Interviewer: How does a nanobody grip a helical surface where greasy side chains lie among charged ones? The target is a DUF6455 domain-containing protein from Donghicola.

Target sequence: MSVSERYDHHAKLVANMADTLGVDLLERMQRGELDGEDLRQMVHKCTGCTSPCDCANWLDANAQGSEVAPSYCRNADTFEQMKG

Starting nanobody: QVQLVESGGGSVQAGGSLRLSCAASGNTDSIKAVGWFRQAPGKEREGVAALDIEFHLKYYADSVKGRFTVSLDNAKNTVYLQMNSLKPEDTALYYCAASDRELLLGIDDENNYDYWGQGTQVTVSA

Structure prediction before any mutation:
């Protein structure tokens, strides 16, 4: 697999955030509600985040789950929309 | 060309744990998805778990959710399947498979996988 280290780091953050929020990204793709380009855009938005250390710490602190993303998450509105 | 070698299979009592390994070699940079499949005697082969490399998304069959975990060690080009709380119905030949195509849809479909290992036997006794 050939991706930049920065992209890969933020892809992991997006995946971990989805998991922490109880959002099943693959299931939403199977329903036609999300596609691969949407996921790439979410990762790119995350790479523009100025608080990646705060995000990583928040994910560690909320490993058992959370109903809402932290306010600084650039994908917070997207995740909120997916939760309904 | 990608080669896959499974290991870690064996016999265990119900409630036990095993960790399967899938070591990839060759043109591993082309791999975009890795899946674990299993085939019990007299049954069709079924998807068990899978991992998308780009997005780190994980798939699990309903029968194994909460008990099995797929993970990647990219430095070692190795994908693991941690199997906990094993049941006799988990007894099967377990295969590792890889694809050089994006499989976000159809990641559980064996027909989408291009490279296959030889399989490792898992036997769970009551």

Designer: All structures and outcomes here are computed, and real binding may differ. Numbering runs sequentially along each chain, without an antibody scheme. The binder starts with CDR2 and CDR3 against the helices and CDR1 at the target's N-terminus.

Interviewer: What does S30D+I31N+F55Y+K58R do?

Designer: Binder Phe55 rests against target Leu39, Arg40 and Val43. Ile31 grazes target Met1, Lys58 grazes Leu26, and Ser30 has no steady partner. The mutant is far inferior by the score, with no reliable placement. A hydroxyl may suit Phe55's greasy surroundings poorly, but that substitution isn't isolated.

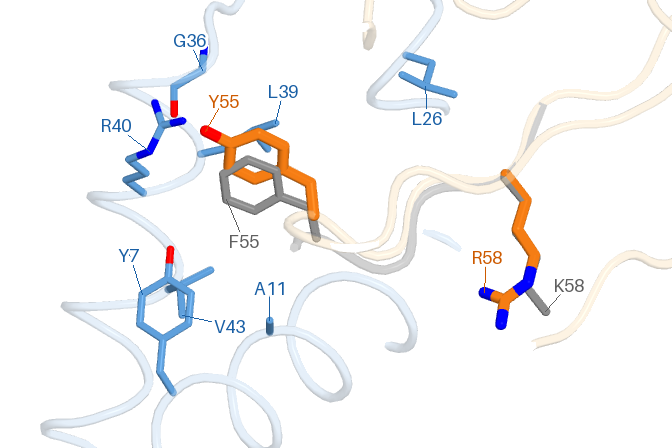
F55Y and K58R overlaid on the earlier pose near target Leu26, Leu39, Arg40 and Val43, with old side chains gray, new ones orange and target residues blue. Only one of the repeated predictions is pictured each time, with dashes for its possible hydrogen bonds; only those that persist from model to model count as bonds in the text.

Interviewer: And I53L+F55A+L57I+L104I?

Designer: Besides Phe55, this changes Ile53 on target Met1, Leu57 on Leu25 and Leu26, and Leu104 on Leu26 and Met29. It is a large predicted loss, and the pose becomes uncertain. Removing the ring could leave a cavity, though any of the four may contribute.

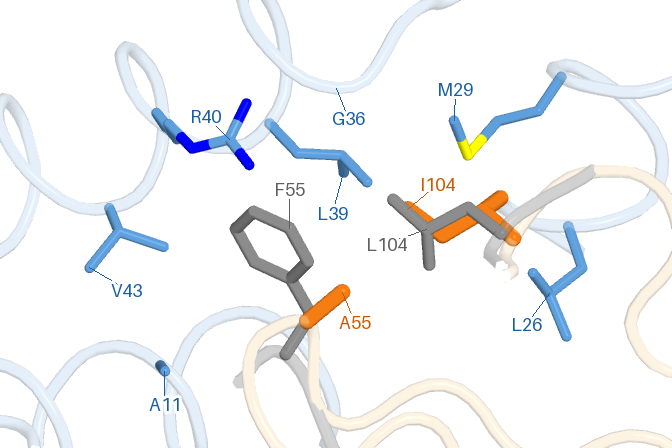
L104I and F55A overlaid on the earlier pose, with target Leu26, Met29, Leu39 and Arg40.

Interviewer: What about L104V alone?

Designer: Shortening that leucine on target Leu26 and Met29 is expected to help, and this becomes the working design. Val104 sits against Met29 and Gln30, with a backbone hydrogen bond to Gln30. Binder Phe55 gains target Gly36 and framework Asn74 hydrogen-bonds to target Asp8, while binder Leu105 leaves Met29. The smaller side chain may let the interface settle differently.

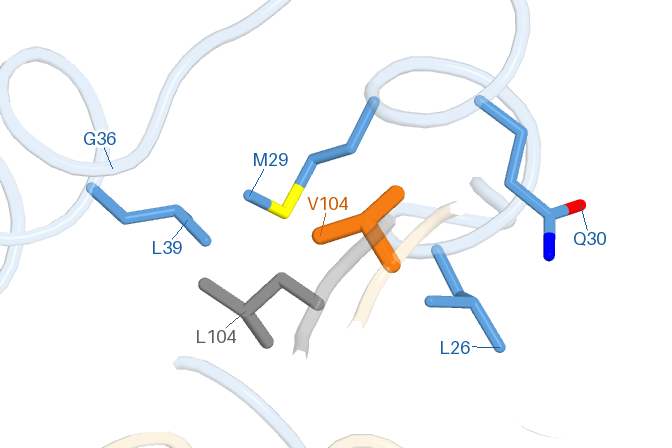
L104V beside target Leu26, Met29 and Gln30.

Interviewer: How does E54S+F55R+H56N+E102W fare?

Designer: Binder Glu54 and Glu102 form salt bridges with target Arg40, beside Phe55. Glu54 also hydrogen-bonds to target Tyr7, while His56 bonds to Asp8 and leans on Lys12. The predicted loss is large, leaving no dependable pose. Removing two acids and adding a positive charge near Arg40 probably spoils the charge pairing.

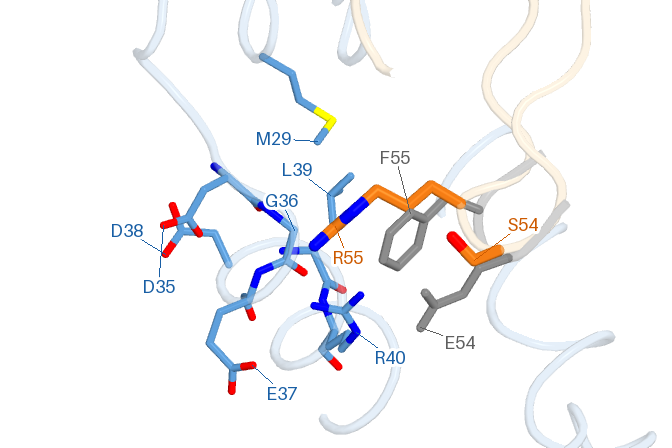
F55R and E54S overlaid on the earlier pose near target Gly36, Leu39 and Arg40.

Interviewer: And L57F+K58R+Y59F+E102H?

Designer: Binder Leu57 covers target Leu25 and Leu26, Lys58 and Tyr59 brush Leu26, and Glu102 pairs with Arg40. These substitutions are expected to hurt badly. No clear arrangement emerges, so crowding at the leucines and a lost salt bridge are only candidate causes.

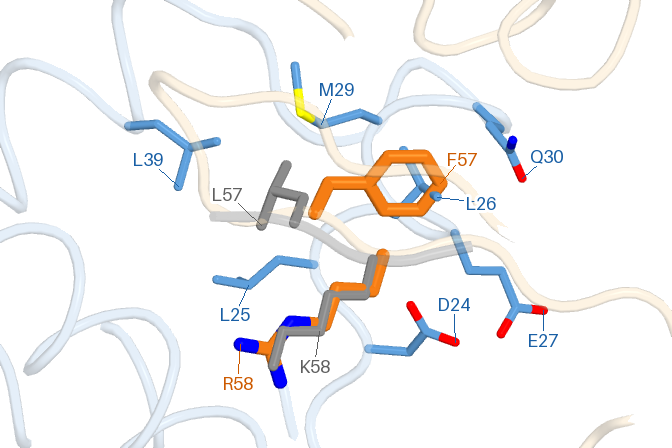
L57F and K58R overlaid on the earlier pose near target Leu25 and Leu26.

Interviewer: What happens with E54D+V104P+L105G+I107M?

Designer: Glu54 holds target Tyr7 and Arg40, while binder Val104, Leu105 and, faintly, Ile107 meet target Gln30. By the score, the mutant is far inferior, and its placement is unreliable. Aspartate may not reach, and proline and glycine could reshape CDR3.

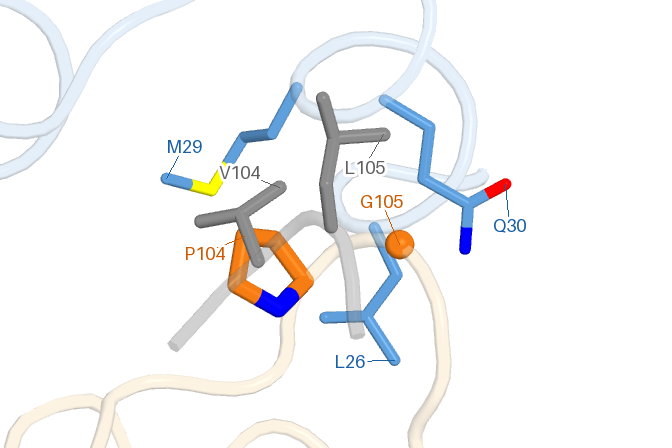
V104P and L105G with target Leu26, Met29 and Gln30.

Interviewer: And E54K by itself?

Designer: This reverses the charge facing target Tyr7 and Arg40. A large predicted loss follows, without a trustworthy pose. Lysine likely replaces attraction to Arg40 with repulsion.

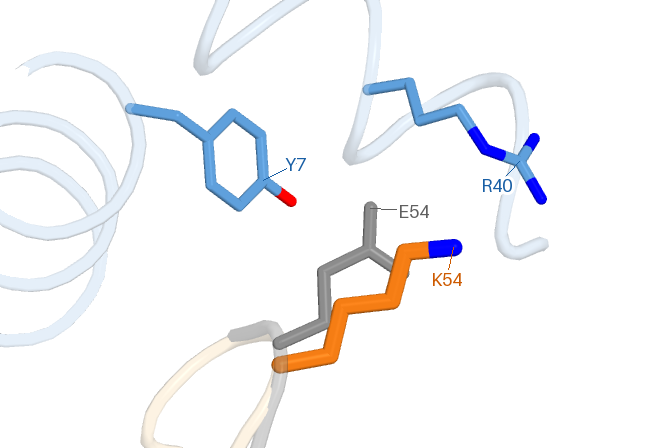
E54K beside target Tyr7 and Arg40.

Interviewer: What about L57N+L105I?

Designer: Binder Leu57 lies on target Leu25 and Leu26, and Leu105 on Gln30. The pair is expected to hurt greatly, and the binder's position is unresolved. I suspect polar asparagine is a poor partner for two leucines, although L105I could share the blame.

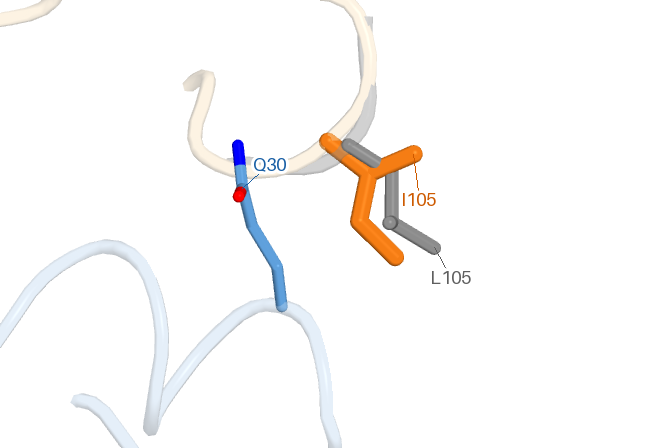
L105I overlaid on the earlier pose beside target Gln30.

Interviewer: How about D100P+V104K+L105T+E110P?

Designer: Binder Asp100 and Glu110 lack steady contacts. Val104 meets target Met29 and Gln30, and Leu105 meets Gln30. The score is about level, so the working design stays. Lys104 only skims those residues, Thr105 keeps Gln30, and binder Asn74 loses its bond to Asp8. This stretch seems tolerant, unless the substitutions offset one another.

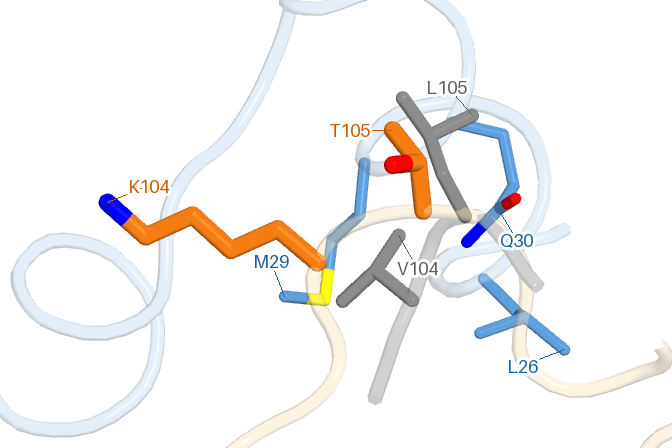
V104K and L105T near target Leu26, Met29 and Gln30.

Interviewer: What does D52I+I53M do?

Designer: Neither CDR2 residue steadily touches the target in the working design. The result is a large predicted gain, and both substitutions are carried forward. Ile52 just brushes target Leu26 and Met53 has no steady partner, so contacts don't explain it. Perhaps the loop's shape is better supported.

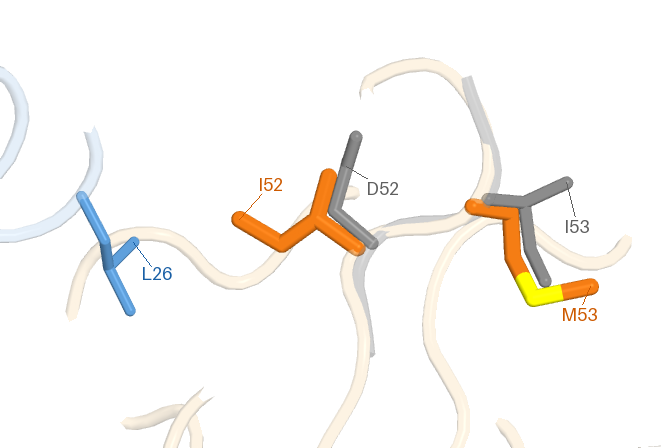
D52I and I53M with target Leu26.

Interviewer: And D29N+I31M+K32Q+E102M?

Designer: The three CDR1 residues have no stable contacts, and Glu102 by now only grazes target Met29 and Arg40. This mutant is superior by the score and becomes the working design. Asn29 rests on target Ser2, Met31 and Gln32 brush Met1, and Met102 keeps the same light contacts. Extra coverage of the N-terminus may be responsible, but no single substitution can be credited.

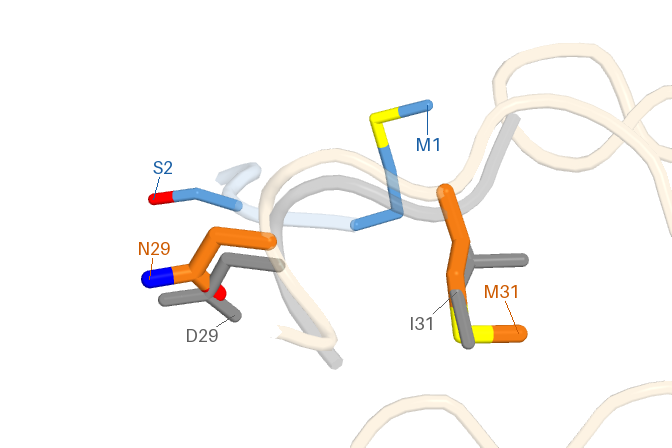
D29N and I31M beside target Met1 and Ser2.

Interviewer: What comes of E54Q+V104N?

Designer: Glu54 still bonds to target Tyr7 and Arg40, and Val104 lies against Met29 and Gln30. The predicted loss is large. Gln54 hydrogen-bonds to Arg40 but loses the salt bridge and Tyr7. Asn104 keeps Met29 and the backbone bond but no longer nestles against Gln30, while binder Ile52 settles on target Leu26. Given E54K, the missing charge seems the likelier cause.

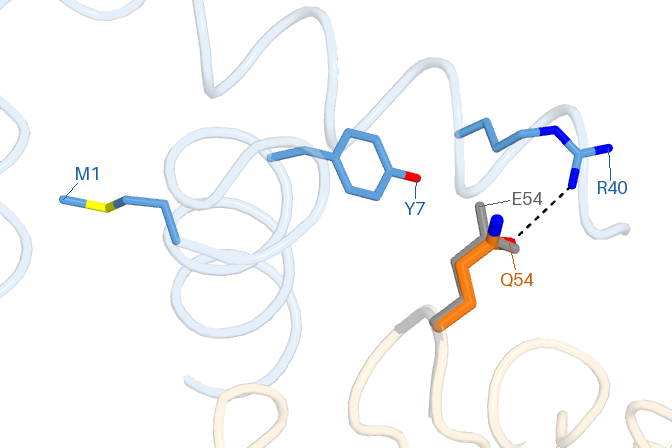
E54Q with target Met1, Tyr7 and Arg40.

Interviewer: And T28I+L105Y?

Designer: Binder Thr28 shares a backbone-to-backbone hydrogen bond with target Met1, and Leu105 touches Gln30. The mutant is inferior by the score. Tyr105 keeps Gln30 and bonds to its backbone, but Ile28 loses Met1 and binder Asn74 stops resting on target Asp8. Those losses may outweigh the new bond.

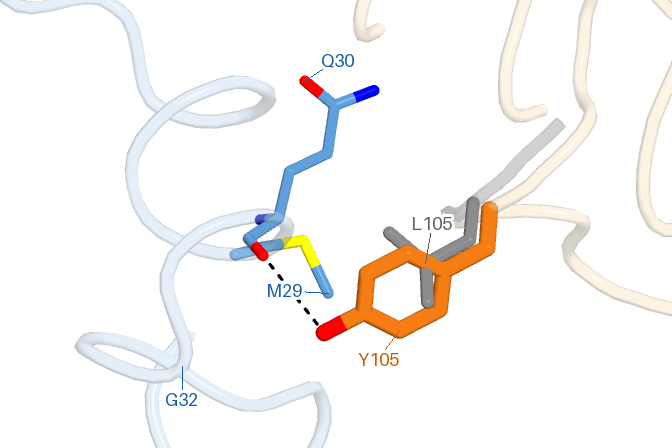
L105Y near target Met29, Gln30 and Gly32.

Interviewer: What about F55R alone?

Designer: The ring lies against target Gly36, Leu39 and Arg40. Replacing it is expected to hurt severely, and no convincing pose remains. Arginine probably brings charge into a spot suited to a nonpolar ring, right beside another arginine.

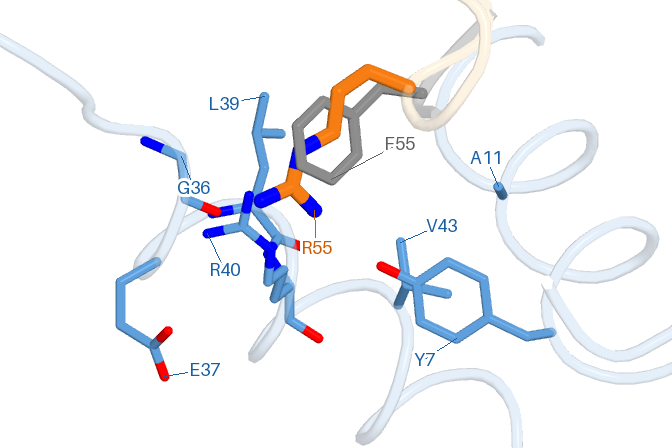
F55R overlaid on the earlier pose among target Gly36, Leu39, Arg40 and Val43.

Interviewer: And M31N+F55L?

Designer: Met31 grazes target Met1, and Phe55 occupies the same patch. This is a large predicted loss, with an uncertain pose. Leucine is greasy too, so the ring's size and flatness may matter, though M31N clouds that inference.

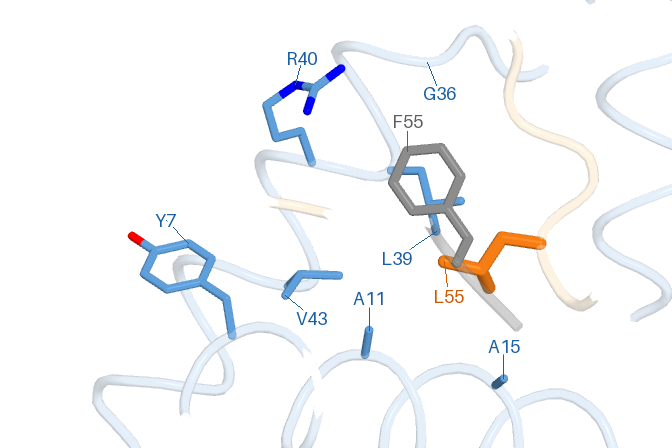
F55L with target Tyr7, Gly36, Leu39 and Arg40.

Interviewer: How does E54D+F55A fare?

Designer: Together these binder neighbours engage target Tyr7, Gly36, Leu39 and Arg40. Shortening both is far inferior by the score and gives no reliable placement. Plausibly the acid falls short while alanine leaves a gap.

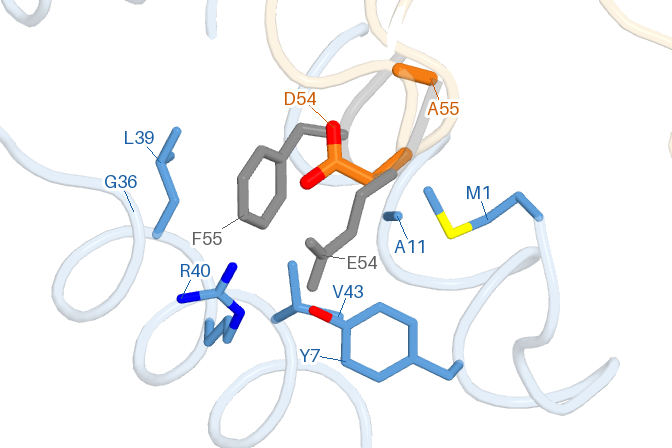
F55A and E54D overlaid on the earlier pose near target Tyr7, Leu39 and Arg40.

Interviewer: Which design is best overall?

Designer: The one carrying D29N+I31M+K32Q+D52I+I53M+E102M+L104V, a large predicted gain over the start. Its interface is confidently modelled, and there Met53 rests on target Met1.

Final sequence: QVQLVESGGGSVQAGGSLRLSCAASGNTNSMQAVGWFRQAPGKEREGVAALIMEFHLKYYADSVKGRFTVSLDNAKNTVYLQMNSLKPEDTALYYCAASDRMLVLGIDDENNYDYWGQGTQVTVSA

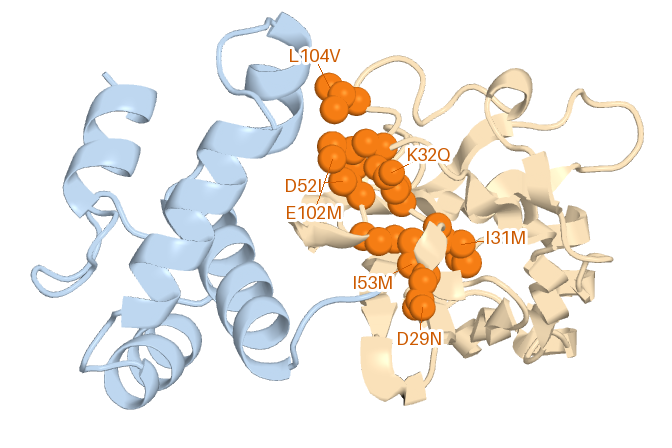
The whole final complex, with target pale blue, binder pale orange and side chains that differ from the start as orange spheres.

Interviewer: So what does this target want from a binder?

Designer: The predictions favor glutamate at binder position 54 for target Tyr7 and Arg40, and phenylalanine at 55 against Gly36, Leu39 and Arg40. With less direct evidence, they favor keeping binder His56 at target Asp8, Leu57 on the two leucines, and Thr28's backbone bond to Met1.

Around that core, they prefer valine to leucine at 104, beside target Met29 and Gln30, and favor the nonpolar Ile52 and Met53 pair. The CDR1 substitutions are favored as a group with Met102, so an acid at 102 appears dispensable. They argue against positive charge at 54 or 55 and, judging from combined substitutions, against shortening or neutralizing Glu54 or shrinking Phe55.